The surface this binder covers on a phage tail protein from Clostridia consists of strands and the loops beside them, with aromatic side chains and exposed backbone among its features. The binder, a 65-residue minibinder, meets it with a helix and three strands. Nothing here is measured by experiment: structures and binding outcomes alike are computed.

Target sequence: MAVYFGTNKVLDNGVAGTSLVLGHADTHSANGTDPITPESIGAAPTQHTHTYAAVPTVQTVTIPVSGWTSYSFGCTQTVSVTGMRGTSLVIVTAHPDSYDPYMAARVRCTVQGWEALTFSSRRIPSEDLMVNVMILG

Starting binder: QSRSQIIAILRKAVLENLKIIEQAAKDGKKFVPLKFMHRGREPVMTLSRYPNGDWEILFNPDDLN

Predicted complex (target, then binder):
Amino acid sequence: MAVYFGTNKVLDNGVAGTSLVLGHADTHSANGTDPITPESIGAAPTQHTHTYAAVPTVQTVTIPVSGWTSYSFGCTQTVSVTGMRGTSLVIVTAHPDSYDPYMAARVRCTVQGWEALTFSSRRIPSEDLMVNVMILG
Amino acid sequence: QSRSQIIAILRKAVLENLKIIEQAAKDGKKFVPLKFMHRGREPVMTLSRYPNGDWEILFNPDDLN
């Protein structure tokens, strides 16, 4: 079992104090079949590559009332969100049918992760909530 | 908080919840809320499972200050 924070291995094999000895994600991206030459580093003119903005995605996500965990100062729930990354640019809004219970419970999105969002609230909402999630990039 | 200090706090939180995490893995759960006290406060921490069975820890860094 391994636990990660971004590219950092927090725990490996369930043994305390063990960390992955291997390099950063940066060094992993430079795999052994990627030759570095003066031409590949831009020493000579290369074709222009235009980076297009990622196409935004929109999805409606349900936050079920049964899924909240209480903490000392509020509640939290993590839900699956297709395409989400910790580094994503995201906009989250309450679906109109959920606006009142969303605001009454003071729900907010507090953490982004791989294929997931975490929502926090002051109290458990009165009903299932629907939120609109837009991933811009 | 330095990056190494944050990692040490996260490791402690995971180790304190290891039984719950192992049971959640057996039960096929994707998300595991952790219970952990840091400086008299209870930071919000959740494990989220990768497809390969490893975990990501999700938390707000401000909770650890």
């Amino acid at each position: 079992m391994a636990v990660y924070f971004g590219t950092n291995k927090v725990l490996d094999n369930g043994v305390a104090g063990t960390s992955l000895v291997l390099g950063h994600a940066d060094t992993h991206s430079a795999n052994g079949t990627d030759p570095i030459t003066p031409e590949s580093i831009g020493a000579a003119p290369t074709q222009h590559t235009h980076t297009y903005a990622a196409v935004p995605t929109v999805q409606t996500v349900t936050i079920p009332v049964s899924g909240w965990t209480s903490y000392s100062f509020g509640c939290t729930q993590t839900v699956s969100v297709t395409g989400m990354r910790g580094t994503s640019l995201v906009i989250v809004t309450a679906h109109p049918d959920s606006y009142d219970p969303y605001m009454a419970a003071r729900v907010r999105c507090t953490v982004q992760g791989w294929e997931a969002l975490t929502f926090s609230s002051r109290r458990i909402p009165s009903e299932d909530l629907m939120v609109n999630v837009m991933i811009l990039g | 908080q330095s990056r190494s200090q944050i990692i040490a706090i996260l490791r402690k939180a995971v180790l304190e919840n290891l039984k719950i995490i192992e049971q959640a893995a057996k039960d096929g759960k994707k998300f595991v809320p952790l219970k952990f006290m840091h400086r008299g406060r209870e930071p919000v921490m959740t494990l989220s499972r990768y497809p390969n069975g490893d975990w990501e820890i999700l938390f707000n860094p401000d909770d650890l200050n």

Each variant is built on, and compared with, the best design so far, called the incumbent.

## Variant 1: I21→K

Here I21→K sharply lowers predicted binding. The isoleucine, in the binder's helix, rests against target M1, whereas the lysine variant cannot be placed reliably on the target. A charged, flexible side chain is probably a poor replacement in this hydrophobic spot.

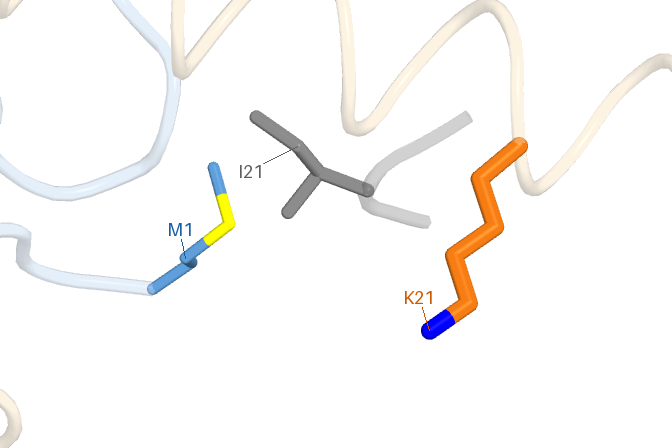
I21→K beside target M1, overlaid on the earlier pose, with the old side chain gray, the new one orange and target residues blue. Here and below, any dashes link polar atoms that lie close in one sampled model; the description keeps to bonds found in a majority of the models.

## Variant 2: D54→V

Should the binder carry D54→V, its affinity is predicted to fall. In the third strand, aspartate hydrogen-bonds to the backbone of target A2 and touches A2 and Y4. Valine's side chain cannot make that bond, a plausible reason for the decline, although the variant's pose is too uncertain to confirm it.

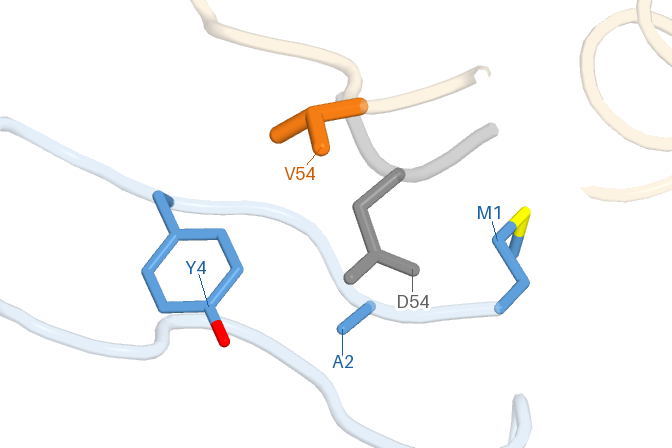
D54→V overlaid on the earlier pose, with target M1, A2 and Y4.

## Variant 3: I6→H

Introduce I6→H and the model returns a decline in binding. The helical isoleucine lies against target F5, while histidine keeps no consistent contact. The phenyl ring seems better served by an aliphatic neighbor than by a polar ring.

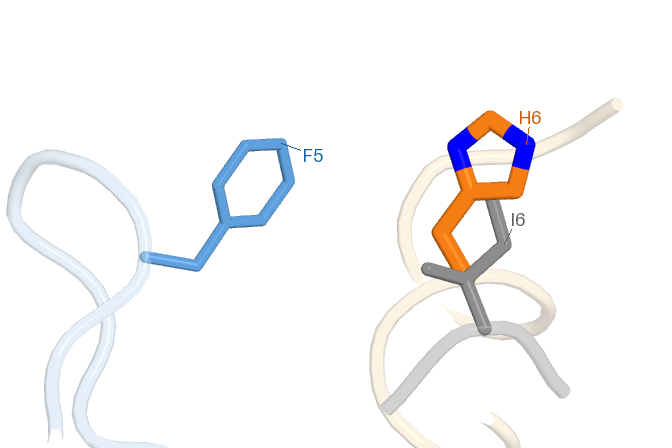
I6→H near target F5.

## Variant 4: F31→I and S48→L

If the binder takes on F31→I and S48→L, its predicted engagement is greatly enhanced, and this variant becomes the incumbent. In the first strand, phenylalanine spans target T78, V79, S80 and A116; isoleucine keeps only T78 and V79. In the second, leucine settles against target W114 and A116, which serine only grazes.

Elsewhere, binder R41 gains contact with target F73, and binder K30 loses its hydrogen bond to target S80. New hydrophobic packing may help, but this comparison cannot divide the credit.

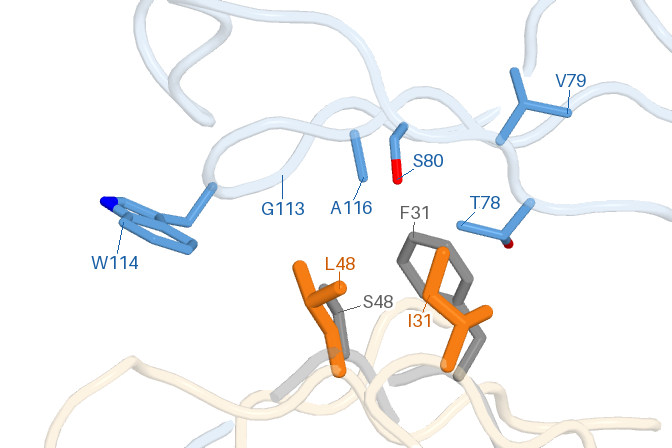
F31→I and S48→L, with target T78, V79, S80, W114 and A116.

## Variant 5: D54→Q and D63→P

Under D54→Q and D63→P, the modelled interface becomes weaker. Glutamine still touches target A2 but leaves Y4, and hydrogen-bonds to the backbone of target L20 instead of A2. In the binder's terminal loop, proline gives up aspartate's packing and hydrogen bond with target Y71. Either could be responsible, though both replacements of D54 sacrifice the bond to A2.

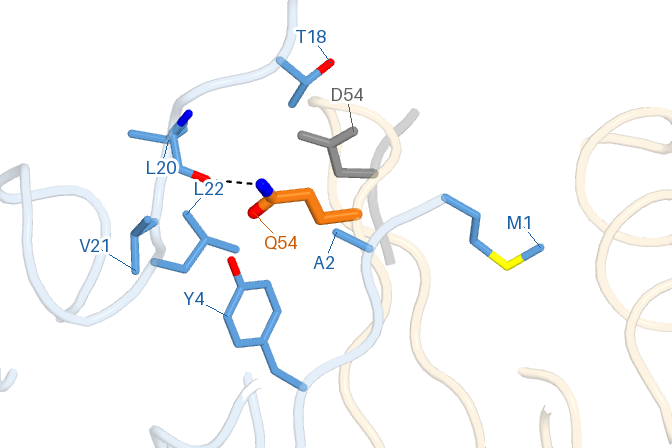
D54→Q, with target A2, Y4 and L20.

## Variant 6: P43→Q, V44→I and L58→W

For P43→Q, V44→I and L58→W together, the computed verdict is strongly unfavorable, and no dependable pose emerges. In the incumbent's second strand, P43 skims target Y71 and S72, and V44 sits against Y71 and T76. Binder L58, in the third strand, meets target V111 and G113. Larger side chains might crowd these sites, but none is tested alone.

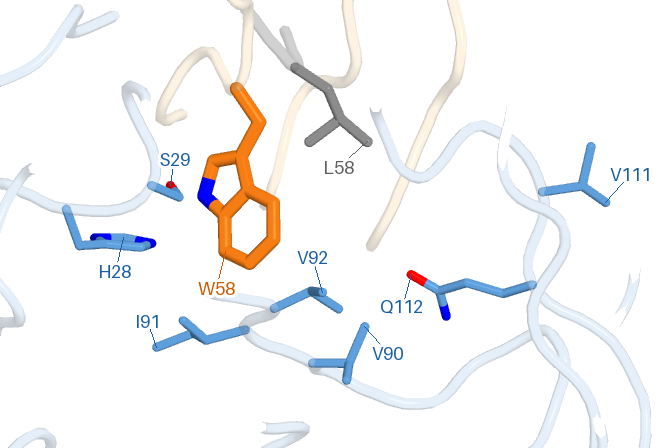
L58→W, with target residues including V90, V92, V111 and Q112.

## Variant 7: P51→N

Here P51→N greatly lowers predicted binding. Proline, in the loop between the binder's second and third strands, lies against target W114; asparagine holds no lasting contact. Proline rings stack well on aromatic faces and also restrain the backbone, so the substitution may cost both packing and loop shape.

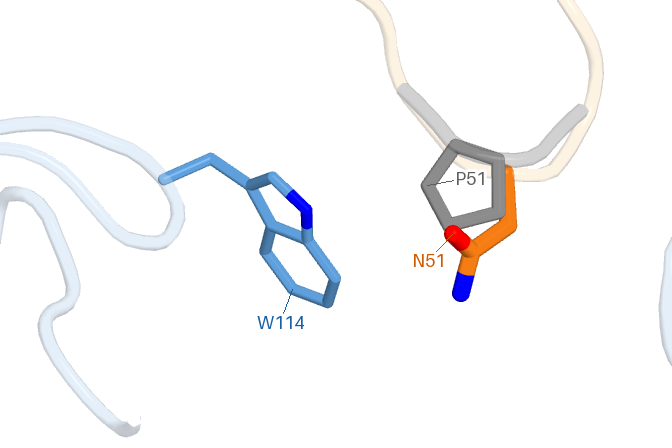
P51→N near target W114.

## Variant 8: E42→I and W55→E

Should the binder carry E42→I and W55→E, its computed affinity falls steeply, leaving no trustworthy pose. The incumbent's E42 bonds through its backbone to target S72. Its W55 covers target M1 and V3 while pairing, backbone to backbone, with A2 and Y4. Replacing that large hydrophobic ring with a charge is a likely liability, though position 42 may contribute.

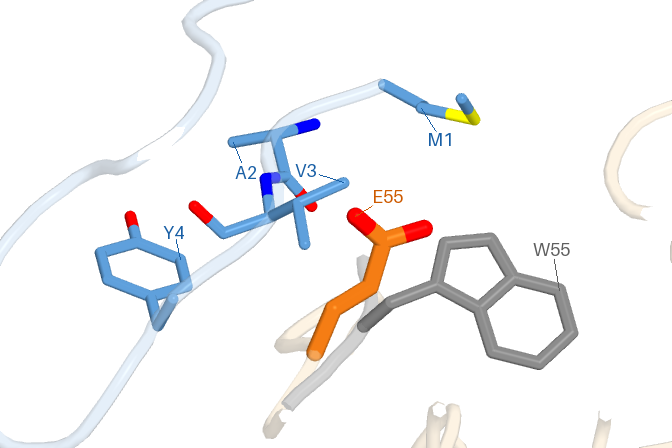
W55→E overlaid on the earlier pose, with target M1, A2, V3 and Y4.

## Variant 9: E42→Q and N60→D

Introduce E42→Q and N60→D and the prediction is a large decline in binding, with no reliable placement. Glutamine could in principle keep the backbone bond to target S72, and the loop residue N60 only brushes target T110 and V111. Both substitutions alter charge, but the contacts do not explain the loss.

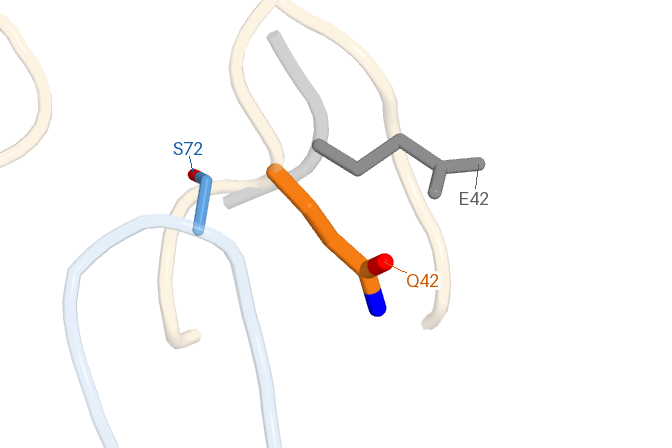
E42→Q near target S72.

## Variant 10: P43→L

If the binder takes on P43→L, its engagement is expected to be enhanced, and the substitution joins the incumbent. Proline makes only glancing contact with target Y71 and S72, whereas leucine reaches F73. Neighboring binder E42 also gains a backbone-to-backbone hydrogen bond with target S72. Leucine probably both covers the aromatic ring and lets the second strand pair more readily with the target's loop.

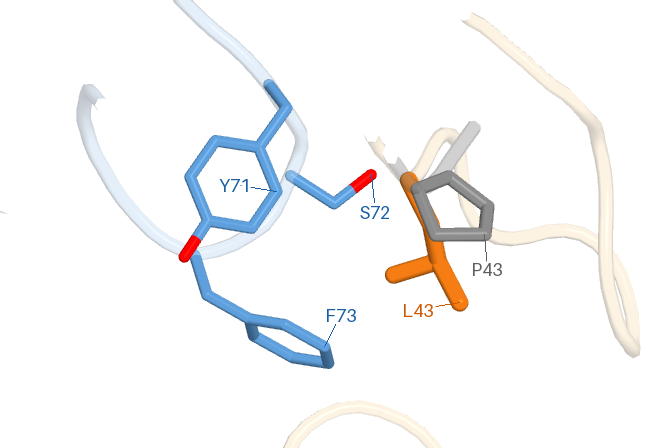
P43→L, with target Y71, S72 and F73.

## Variant 11: D63→L

Under D63→L, the predicted interface is neither appreciably stronger nor weaker, so the incumbent stays. Aspartate hydrogen-bonds to target Y71 and touches Y71 and F73; leucine scarcely reaches either. Binder P61 meanwhile gains contact with target F5. The aspartate's interactions appear dispensable, or are offset by this gain.

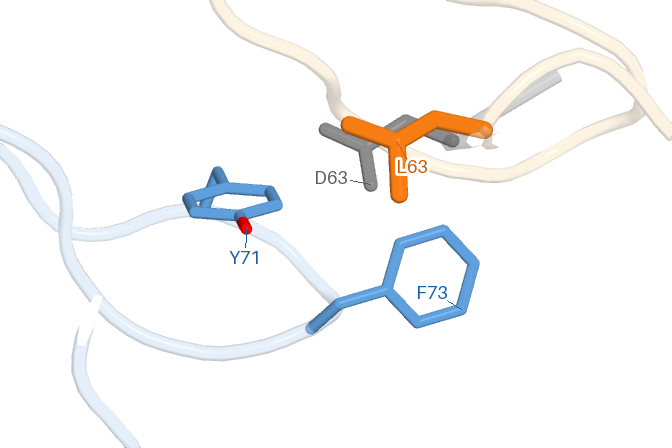
D63→L, with target Y71 and F73.

## Variant 12: I31→F

For the reversal I31→F, the computed verdict is neutral, and isoleucine is retained. Phenylalanine extends the contact from target T78 to V79, S80 and A116, and binder K30 regains its bond to S80. However, binder L48 loses target A116, and binder L58 loses target G113. Either hydrophobic residue seems to serve, suggesting that F31→I alone does not account for the gain in variant 4.

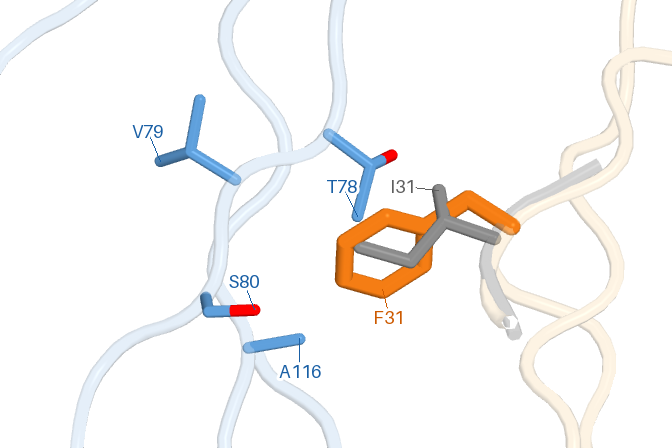
I31→F, with target T78, V79, S80 and A116.

## Variant 13: L48→S, I57→A and F59→Y

Here L48→S, I57→A and F59→Y raise predicted binding, and all three pass into the incumbent. Serine trades leucine's contact with target A116 for a hydrogen bond to the backbone of W114, and binder R49 adds a bond from its own backbone to W114. Alanine, in the third strand, gives up packing against target V3, F5 and V10 but preserves backbone pairing with Y4. The loop tyrosine, like phenylalanine, only skirts target F5 and V111.

Smaller side chains may let the strands seat more favorably, although no substitution is isolated. Since position 48 changes in opposite directions in two improved variants, its preference may depend on its surroundings.

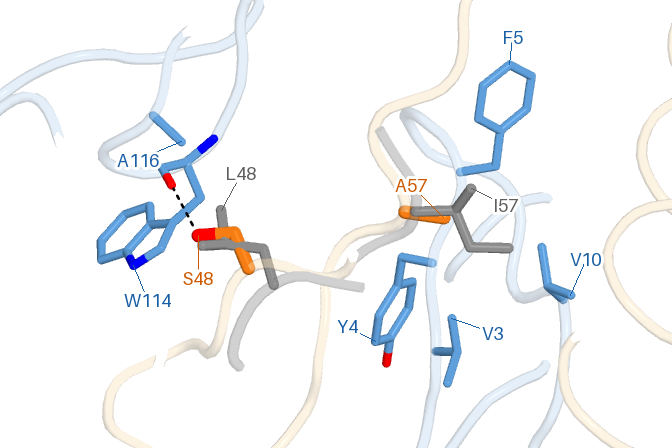
I57→A and L48→S, with target V3, Y4, F5, V10, W114 and A116.

## Variant 14: V14→A

Should the binder carry V14→A, its predicted affinity holds about steady, and the incumbent keeps valine. This helical position touches target V3 and L11, of which alanine retains only L11. Binder L47 now meets target V3, perhaps compensating, while binder L58 loses target G113 and A116.

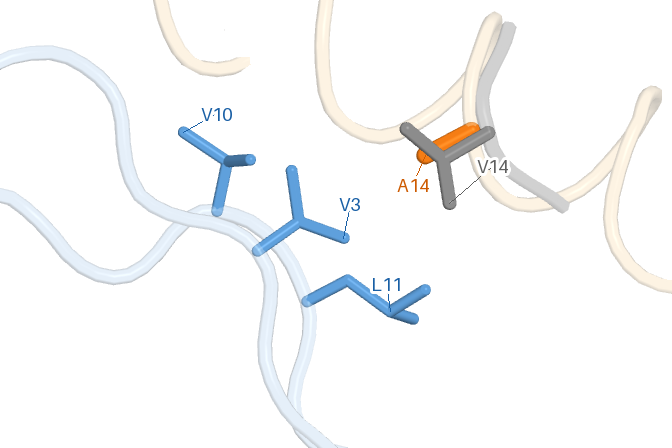
V14→A, with target V3, V10 and L11.

## Variant 15: P51→W

Introduce P51→W and the modelled result is a severe decline in binding. Proline's contact with target W114 gives way to a complex with no settled pose. With both a polar and a large aromatic replacement faring badly, proline's compact shape or backbone restraint probably matters more than hydrophobicity alone.

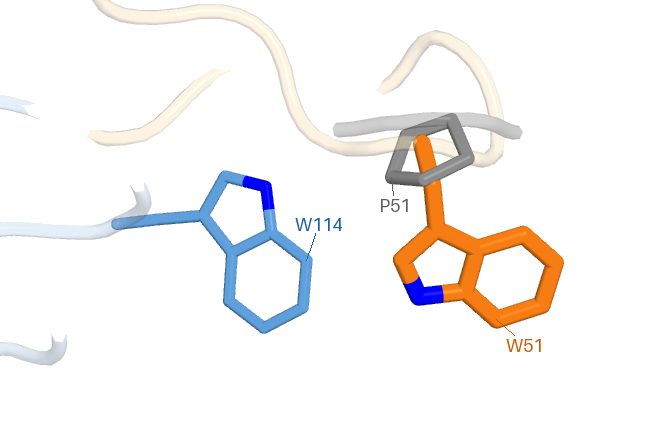
P51→W near target W114.

## Variant 16: E42→D and T46→I

If the binder takes on E42→D and T46→I, its predicted engagement is greatly impaired. Aspartate preserves the backbone bonds to target S72. Further along the second strand, isoleucine still touches target T78 but lacks threonine's hydrogen bond to it. Binder K35 also loses target T69 and S70, and binder R49 loses its bond to target W114. The missing hydroxyl is a plausible cause, but the shorter acid cannot be excluded.

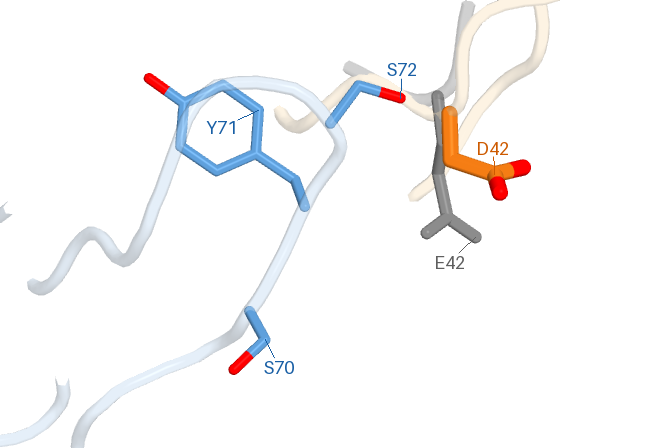
E42→D, with target S70, Y71 and S72.

## The resulting design

The best design overall is variant 13, predicted to bind far better than the start, with a confidently modelled interface. It carries F31→I, P43→L, I57→A and F59→Y, with position 48 back at serine.

Final binder: QSRSQIIAILRKAVLENLKIIEQAAKDGKKIVPLKFMHRGRELVMTLSRYPNGDWEALYNPDDLN

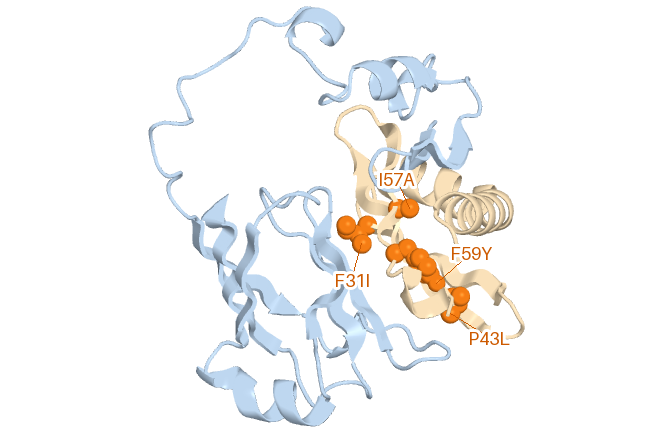
The final complex, with the target pale blue, the binder pale orange and side chains that differ from the start as orange spheres.

## What this target wants

The predictions favor a binder that pairs its backbone with target A2, Y4 and S72 and covers the nearby hydrophobic side chains. Single substitutions support aliphatic residues at binder positions 6, beside target F5, and 21, initially beside M1. They also support leucine at 43 against target F73, proline at 51 against W114, and aspartate at 54 bonding to the backbone of A2.

Combined substitutions argue more tentatively for keeping binder E42, V44, T46, W55, L58 and N60, and for the combination of S48, A57 and Y59. Binder positions 14, 31 and 63 tolerate the single replacements tried.

The models discourage polar or charged residues at the hydrophobic contacts, replacing the loop proline, and removing the hydrogen-bonding groups that face target A2 and, less certainly, T78. Broader side-chain contact alone does not ensure better predicted binding.